A tyrosine near the end of a helix, flanked by a leucine and followed closely by a loop glutamate, marked this site on the DDE-type integrase/transposase/recombinase of Kosmotoga sp. DU53. The binder was a nanobody, numbered here sequentially rather than by an antibody scheme. All structures and changes in binding were computed, and none was measured.

Target sequence: RKKLGYVRKYWPKQHHPVRRSTQHEIDRTGILWEADIKYITTIQEGNIALLDIIDVYSREIVGSYLGKSCKCKDFTRTLGRAMLYQETVPQLVRTDNGSLFTANYTREYFEKNEIIQEFGIKHHPDSQAFIESQHSNVQREFVAMNVFERAEDVYRKYQVYMDFYHNLRPHGSLKYMTPQAFKKQCNISLIQSVNA

Starting nanobody: QVQLVESGGGLVQAGGSLRLSCAASGFTFSDYTMGWYRQAPGKEREFVAAISRKGYIKYYADSVKGRFTISRDNAKNTVYLQMNSLKPEDTAVYYCAVLPYPIVVGYYDYDYWGQGTQVTVSS

Predicted starting complex, target first:
């Protein structure tokens, strides 16, 4: 009580519980990844789970999973593989409150890899706006444009969609560049900055 | 067509060493992360090690960390697993794997594995 000599130094920021705020300074890849699951209907094999993981800065889909179900091990394998291919470990991963994301197995995986796990605020869809925008695009541009007989049809066609998404689809948030063009421009700017 | 051919397995005494090789063909090897998995009788297949496309990043299961080293030679389209200080619990069929990206398929629906090579570690 009388040891309040420090009150002004860290008073308002140190004791706020983080209420799943989505305000982060995202100025490069590898800071914040978002993940969510969408289900795609097939004629012969029922619903197929599609998990996407995106890098919020570049809008790149850094990993995806397709299968008849998506469980904790499917999520962590997909995330680990994305980290290997991107050669980075994200600082934060944001998801909804779904049971596979809140499970002890998933939490322990995040702790082991020193990744901050963040949850979207329930009933506030803007708290995961980037992955929801991605899945809205998937619904409109992929799901609505196709008829899927089997899971393999989803897999084959989603590979084509991902190529379109990364190399041909402009994003307003990326100044109407594709994710691939945006990353390339950032690399060129970095090289010119180093050489200047 | 993707082909993965493992070799280098065999019988070895505990404390010994083996070097597994996996020759790959039918795809652009340097574009893919590669891995090793193993399956003991009556158990689920488990992760052993993975290596990034350029070979700079490597991951290991806790049970093999410090004893096993994964490596790759992109000029020879080959991935290796050096296994030292082998224990009886390392006994399994070892599988080389292409780790697909960006889409991971539930492995019940798609097989990117070789035929495997048996490693047996005697007491």
């Amino acid at each position: 009580r009388k040891k309040l000599g420090y009150v002004r130094k860290y008073w308002p920021k140190q004791h706020h519980p983080v209420r799943r705020s989505t305000q982060h300074e995202i100025d490069r890849t590898g800071i914040l990844w978002e993940a969510d699951i969408k289900y795609i209907t097939t004629i012969q094999e029922g619903n197929i789970a599609l998990l996407d993981i995106i890098d919020v800065y570049s809008r790149e889909i850094v990993g995806s999973y397709l299968g008849k179900s998506c469980k904790c091990k499917d999520f962590t394998r997909t995330l680990g593989r994305a980290m290997l291919y991107q050669e980075t470990v994200p600082q934060l991963v944001r998801t909804d409150n779904g049971s596979l994301f809140t499970a002890n197995y998933t939490r322990e995986y995040f702790e082991k890899n020193e990744i901050i796990q963040e949850f979207g605020i329930k009933h506030h869809p803007d708290s995961q706006a980037f992955i929801e925008s991605q899945h809205s695009n998937v619904q409109r541009e992929f799901v609505a444009m196709n008829v899927f007989e089997r899971a393999e049809d989803v897999y084959r066609k989603y590979q084509v969609y991902m190529d379109f998404y990364h190399n041909l689809r402009p994003h307003g948030s990326l100044k109407y560049m594709t994710p691939q063009a945006f990353k390339k421009q950032c690399n060129i700017s970095l090289i010119q900055s180093v050489n200047a | 067509q993707v082909q993965l051919v493992e070799s280098g397995g065999g019988l070895v005494q505990a404390g010994g060493s083996l070097r597994l090789s996996c020759a790959a063909s039918g795809f652009t090897f340097s574009d893919y992360t590669m891995g090793w998995y193993r399956q003991a009788p009556g158990k689920e297949r488990e992760f052993v090690a993975a290596i990034s496309r350029k070979g700079y990043i490597k991951y290991y299961a806790d049970s093999v960390k410090g004893r096993f080293t994964i490596s790759r030679d992109n000029a020879k389209n080959t991935v290796y697993l050096q296994m030292n200080s082998l224990k009886p619990e390392d006994t399994a069929v070892y599988y080389c794997a292409v780790l697909p990206y960006p889409i991971v398929v539930g492995y019940y629906d798609y097989d990117y594995w070789g035929q495997g090579t048996q490693v047996t570690v005697s007491s």

That tyrosine, target Y85, and its neighbours L84 and E87 initially met the binder's CDR1 and CDR2. CDR3 ran along the target strand from V62 to L66, hydrogen bonding to its backbone, and reached a helix bearing Y155, Y158 and M162.

The first round, T33N+I57H, caused a large predicted loss. Binder T33 in CDR1 had rested against target L84 and Y85, and I57 in CDR2 against L84 and E87. The variant had no reliable pose. Both swaps put more polar groups beside a leucine, a plausible cost that could not be assigned to either.

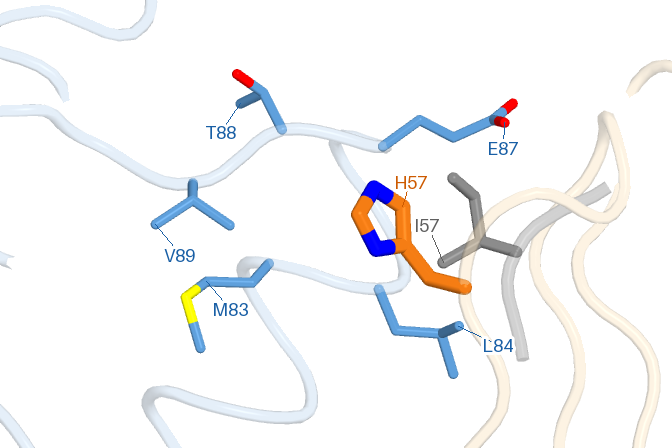
I57H near target L84, E87 and T88, with the old side chain gray, the new one orange and target residues blue. Throughout, dashed lines are the polar contacts of just the one model drawn; the discussion ignores those that don't recur across predictions.

With T33R+I103E, predicted affinity fell sharply, and no dependable complex emerged. Binder I103 in CDR3 had lain among target L66, Y155, Y158 and M162. Both swaps brought charge to largely nonpolar surfaces, where shedding water was probably costly.

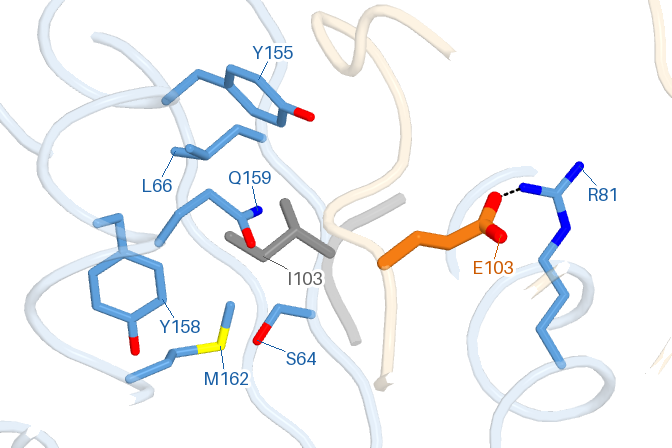
I103E with target S64, L66, Y155, Y158 and M162.

T33V+I103L strengthened the modelled interaction and became the best design so far. Binder V33 retained the contacts with target L84 and Y85, including the backbone hydrogen bond to Y85, while replacing a hydroxyl with a methyl that might better suit those neighbours. L103 touched only target S64 and M162, and binder V104 lost target T78. Contacts alone did not explain the gain, and neither swap could be credited separately.

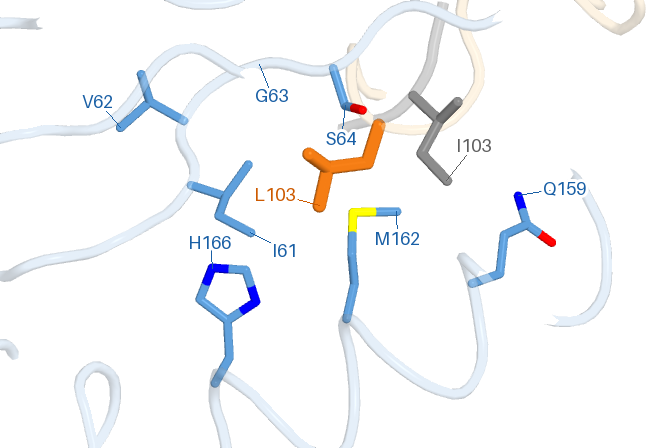
I103L with target S64, Q159 and M162.

L99W left predicted affinity about level and was not kept. At this CDR3 position, tryptophan preserved leucine's contact with target R81 and backbone hydrogen bond to Y85, and also reached L84. The ring apparently fitted, but the extra surface brought no clear benefit.

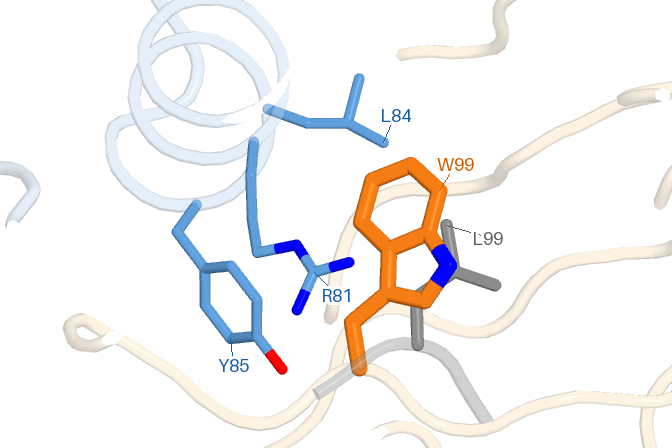
L99W with target R81, L84 and Y85.

The predicted effect of S52K+L99T was strongly negative. Binder S52 in CDR2 had touched target L84 and hydrogen bonded to E87, while L99 had leaned on R81. No trustworthy pose was found. Lysine may have been too long despite the nearby acid, or threonine too short to cover R81.

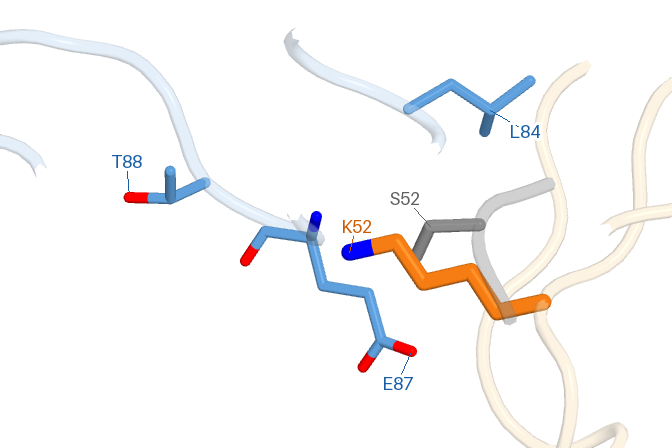
S52K with target L84, E87 and T88.

L103F made no appreciable difference by the score and was set aside. The phenylalanine kept target S64 and M162 and added Y155, Y158 and Q159. This surface seemed to have room for an aromatic ring without favoring it over leucine.

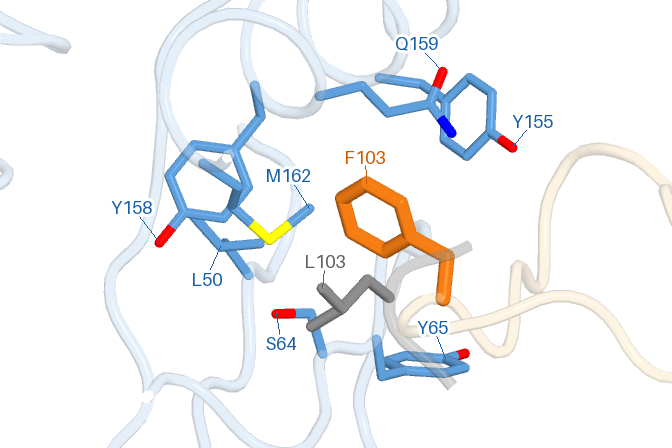
L103F with target S64, Y155, Y158, Q159 and M162.

S52K+Y56I was far inferior by the score, with no convincing pose. Binder S52 and Y56 had both hydrogen bonded to target E87, the latter through its backbone, and Y56 had also lain against it. A second loss involving lysine cast suspicion on S52K, although it was never tested alone.

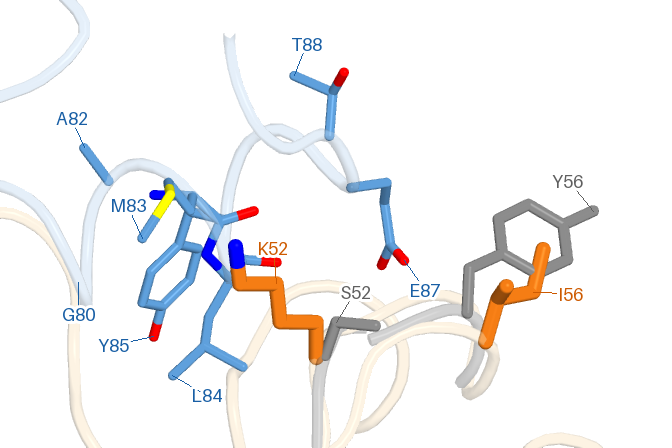
S52K+Y56I laid onto the earlier design's pose, near target L84, Y85 and E87.

Predicted affinity held steady with L103V, so leucine stayed. Valine gave up target S64, kept M162 and touched L66, Y155 and Q159. Together with the phenylalanine result, this suggested that binder position 103 accepted nonpolar side chains of quite different sizes.

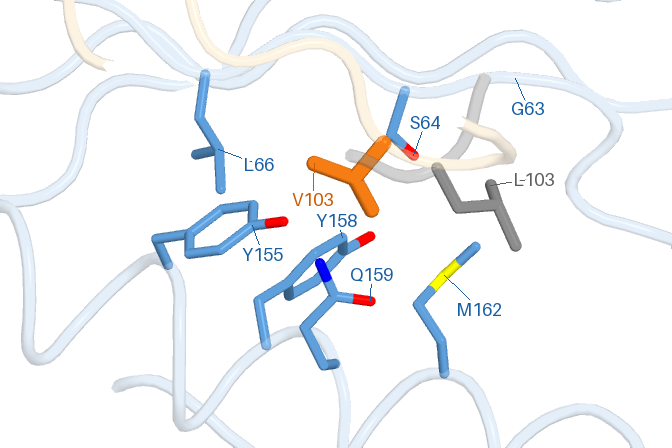
L103V with target S64, L66, Y155, Q159 and M162.

P102N+V105R, both in CDR3, had an essentially neutral predicted effect and was dropped. Binder N102 maintained proline's backbone hydrogen bond with target S64 but exchanged contacts with G63, R81 and Y85 for M162. Where V105 had only grazed target L66, arginine formed a salt bridge with E152, lay against Y155 and made a backbone hydrogen bond to R77. Gains at one position may have offset losses at the other.

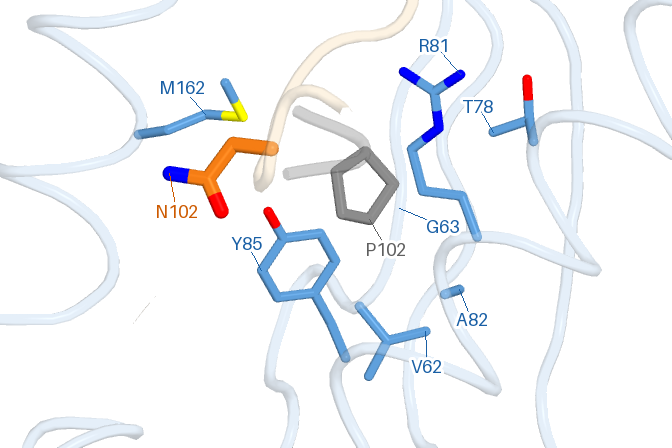
P102N with target G63, R81, Y85 and M162.

V33I+V104F greatly weakened the modelled interaction. Binder I33 still met target L84 and Y85 but lacked the backbone hydrogen bond. V104 had only brushed target S64 in the preceding model, whereas F104 reached L66, Y155, Y158 and M162. Binder V105 replaced P102 as the backbone partner of target S64, and P100 lost its bond to R81. The ring may have pulled CDR3 out of register, though a cost from I33 could not be excluded.

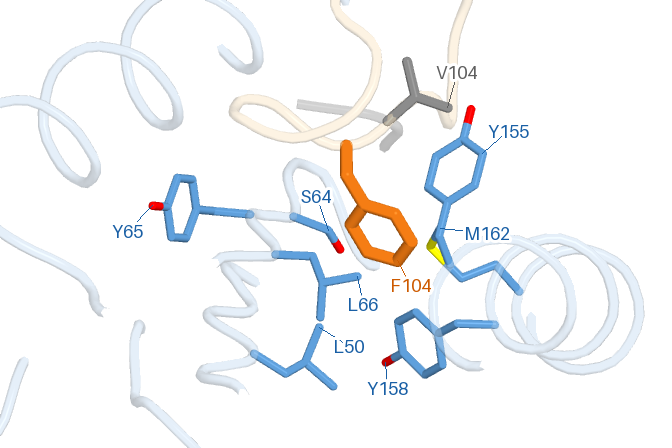
V104F with target S64, L66, Y155, Y158 and M162.

S52N+Y56P produced neither a predicted gain nor a loss and was not adopted. Binder N52 stayed against target L84 without serine's hydrogen bond to E87, and P56 had no lasting target contact. Binder R53 and K54 lost their backbone bonds to E87, but R53 gained a salt bridge to it, perhaps in compensation.

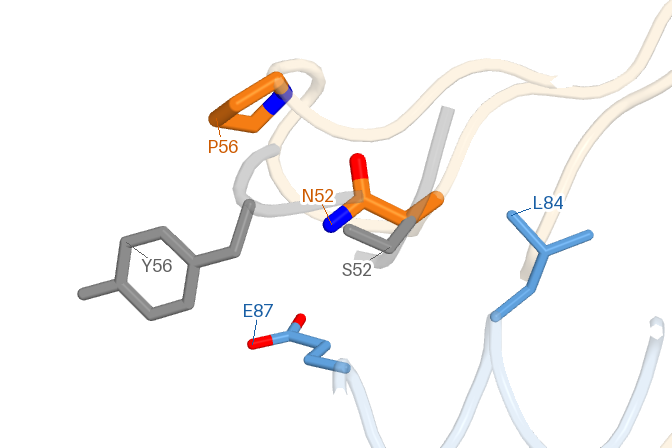
S52N+Y56P with target L84 and E87.

Y59L raised predicted affinity and was carried forward. The CDR2 tyrosine had touched target G80 and L84; leucine kept both and added M83, while binder L103 picked up target L66. This single swap suggested that a compact aliphatic side chain suited the nonpolar helix face better than a phenol ring.

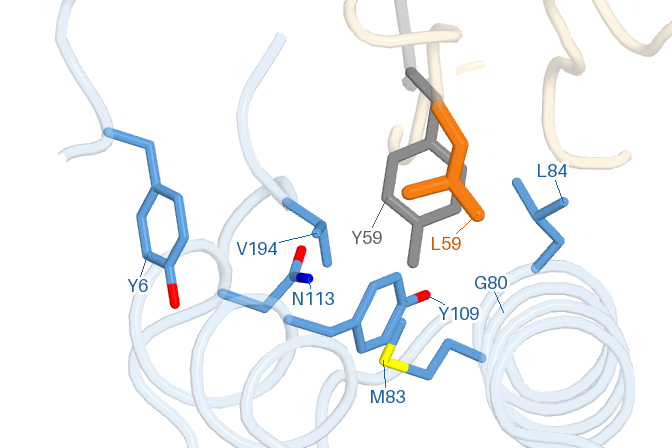
Y59L with target G80, M83 and L84.

I57H+P100E scored about the same as the new best design and was left behind. Binder H57 retained target E87 but lost L84 and T88. In CDR3, E100 kept the backbone hydrogen bond to target R81 without forming a salt bridge. Histidine was thus tolerable in this setting, which pointed tentatively to T33N in the first round's loss.

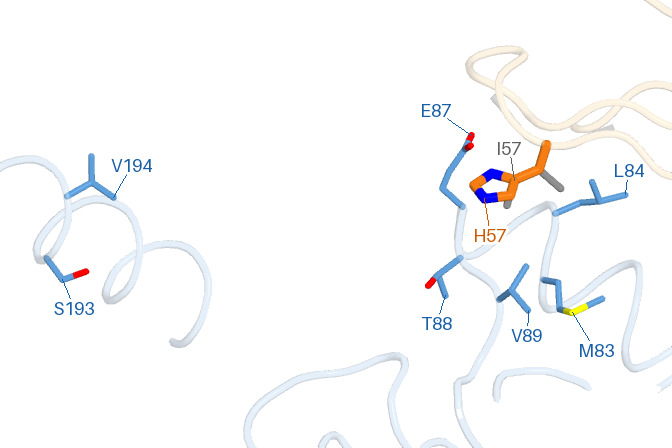
I57H with target L84, E87 and T88.

The modelled interaction was effectively unchanged by I51N, which was not retained. Both isoleucine and asparagine at this CDR2 position made only glancing contact with target L84, so the change in polarity probably mattered little to the interface.

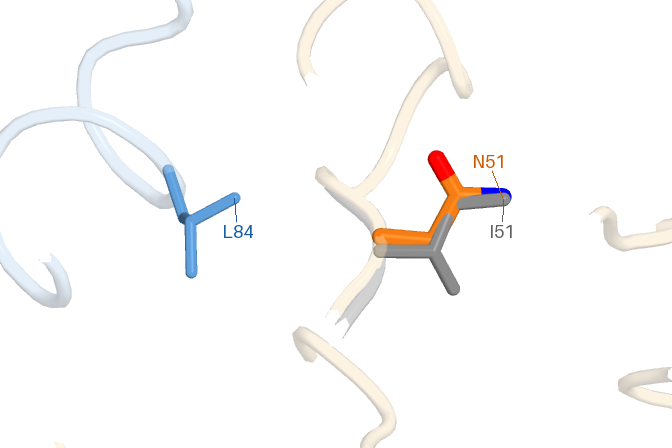
I51N with target L84.

S52E+L103V brought a steep fall in predicted affinity. Binder E52 placed a negative charge beside target E87, where serine had made a hydrogen bond. Binder R53 and K54 traded their backbone bonds to E87 for salt bridges, and V103 retained only target L66 and Q159. Since L103V alone had been neutral in an earlier design, repulsion or crowding at position 52 was the likelier cause.

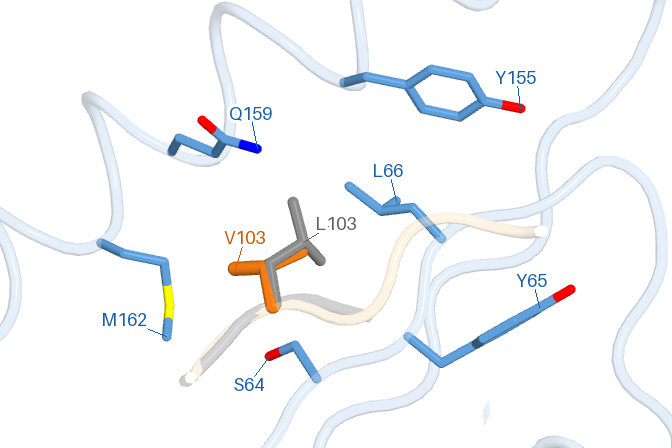
L103V with target S64, L66, Y155 and Q159.

P100T+V105F gave a predicted gain and became the best design so far. Binder T100 kept the backbone hydrogen bond to target R81 and added a side-chain bond to it. V105 had touched only target Y155, whereas F105 also covered L66, A151 and E152. Binder Y60 and Y107 gained hydrogen bonds to target K112 and K68, respectively. Both the hydroxyl and the ring plausibly helped, but their shares were not separated.

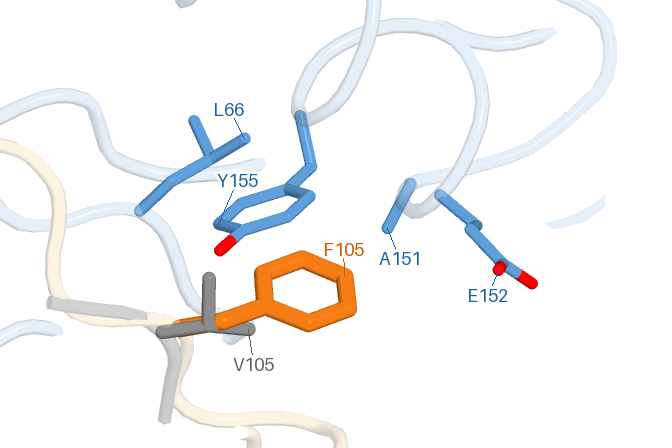
V105F with target L66, A151, E152 and Y155.

S52R+L103V led to a large predicted loss. Binder R52 formed a salt bridge with target E87, as did R53, yet the backbone bonds from R53 and K54 to E87 disappeared. V103 exchanged target Y65 and Y158 for L66 and Q159. Long side chains of either charge at position 52 had now accompanied large losses, while asparagine had not, suggesting that size mattered more than charge complementarity.

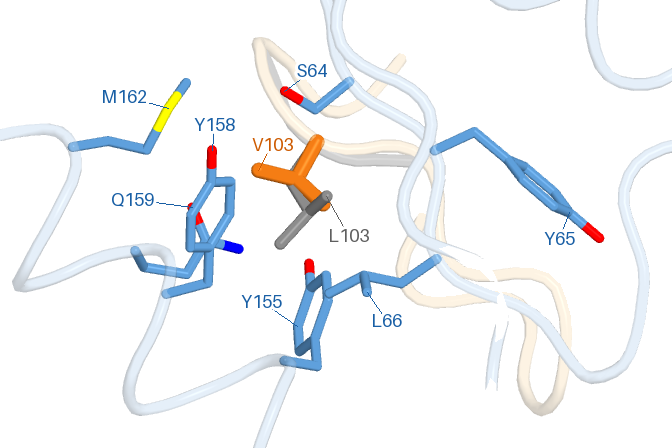
L103V with target S64, Y65, L66, Y155 and Y158.

The best design overall carried T33V+Y59L+P100T+I103L+V105F. It was far superior to the starting nanobody by the score, and its interface was predicted with confidence.

Final nanobody: QVQLVESGGGLVQAGGSLRLSCAASGFTFSDYVMGWYRQAPGKEREFVAAISRKGYIKLYADSVKGRFTISRDNAKNTVYLQMNSLKPEDTAVYYCAVLTYPLVFGYYDYDYWGQGTQVTVSS

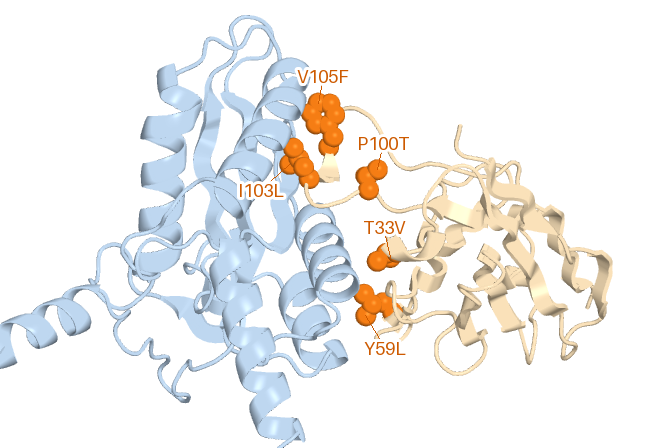
The final complex, with the target pale blue, the binder pale orange and side chains that differ from the start as orange spheres.

Taken together, the predictions favored compact nonpolar cover for target M83, L84 and Y85, supplied by binder V33, I57 and L59. Beside target E87 they favored a small, uncharged polar residue at binder position 52, with the backbones of R53 and K54 bonded to the glutamate. In CDR3, the preferred design paired the backbones of P102, V104 and G106 with target S64 and L66, offered the T100 hydroxyl to target R81, and placed a nonpolar residue at 103 and an aromatic ring at 105 against the Y155 helix. Binder Y101 lay against target Y85, and salt bridges from binder D62 to target K112 and from D111 to R77 and R81 completed the interface, though these positions were never varied.

The predictions disfavored long charged side chains at binder position 52. Less certainly, because each came with another swap, they argued against asparagine, arginine or isoleucine at 33, an acid at 103 and a bulky ring at 104. Added contacts or salt bridges did not by themselves raise predicted affinity, particularly when backbone hydrogen bonds were lost in exchange.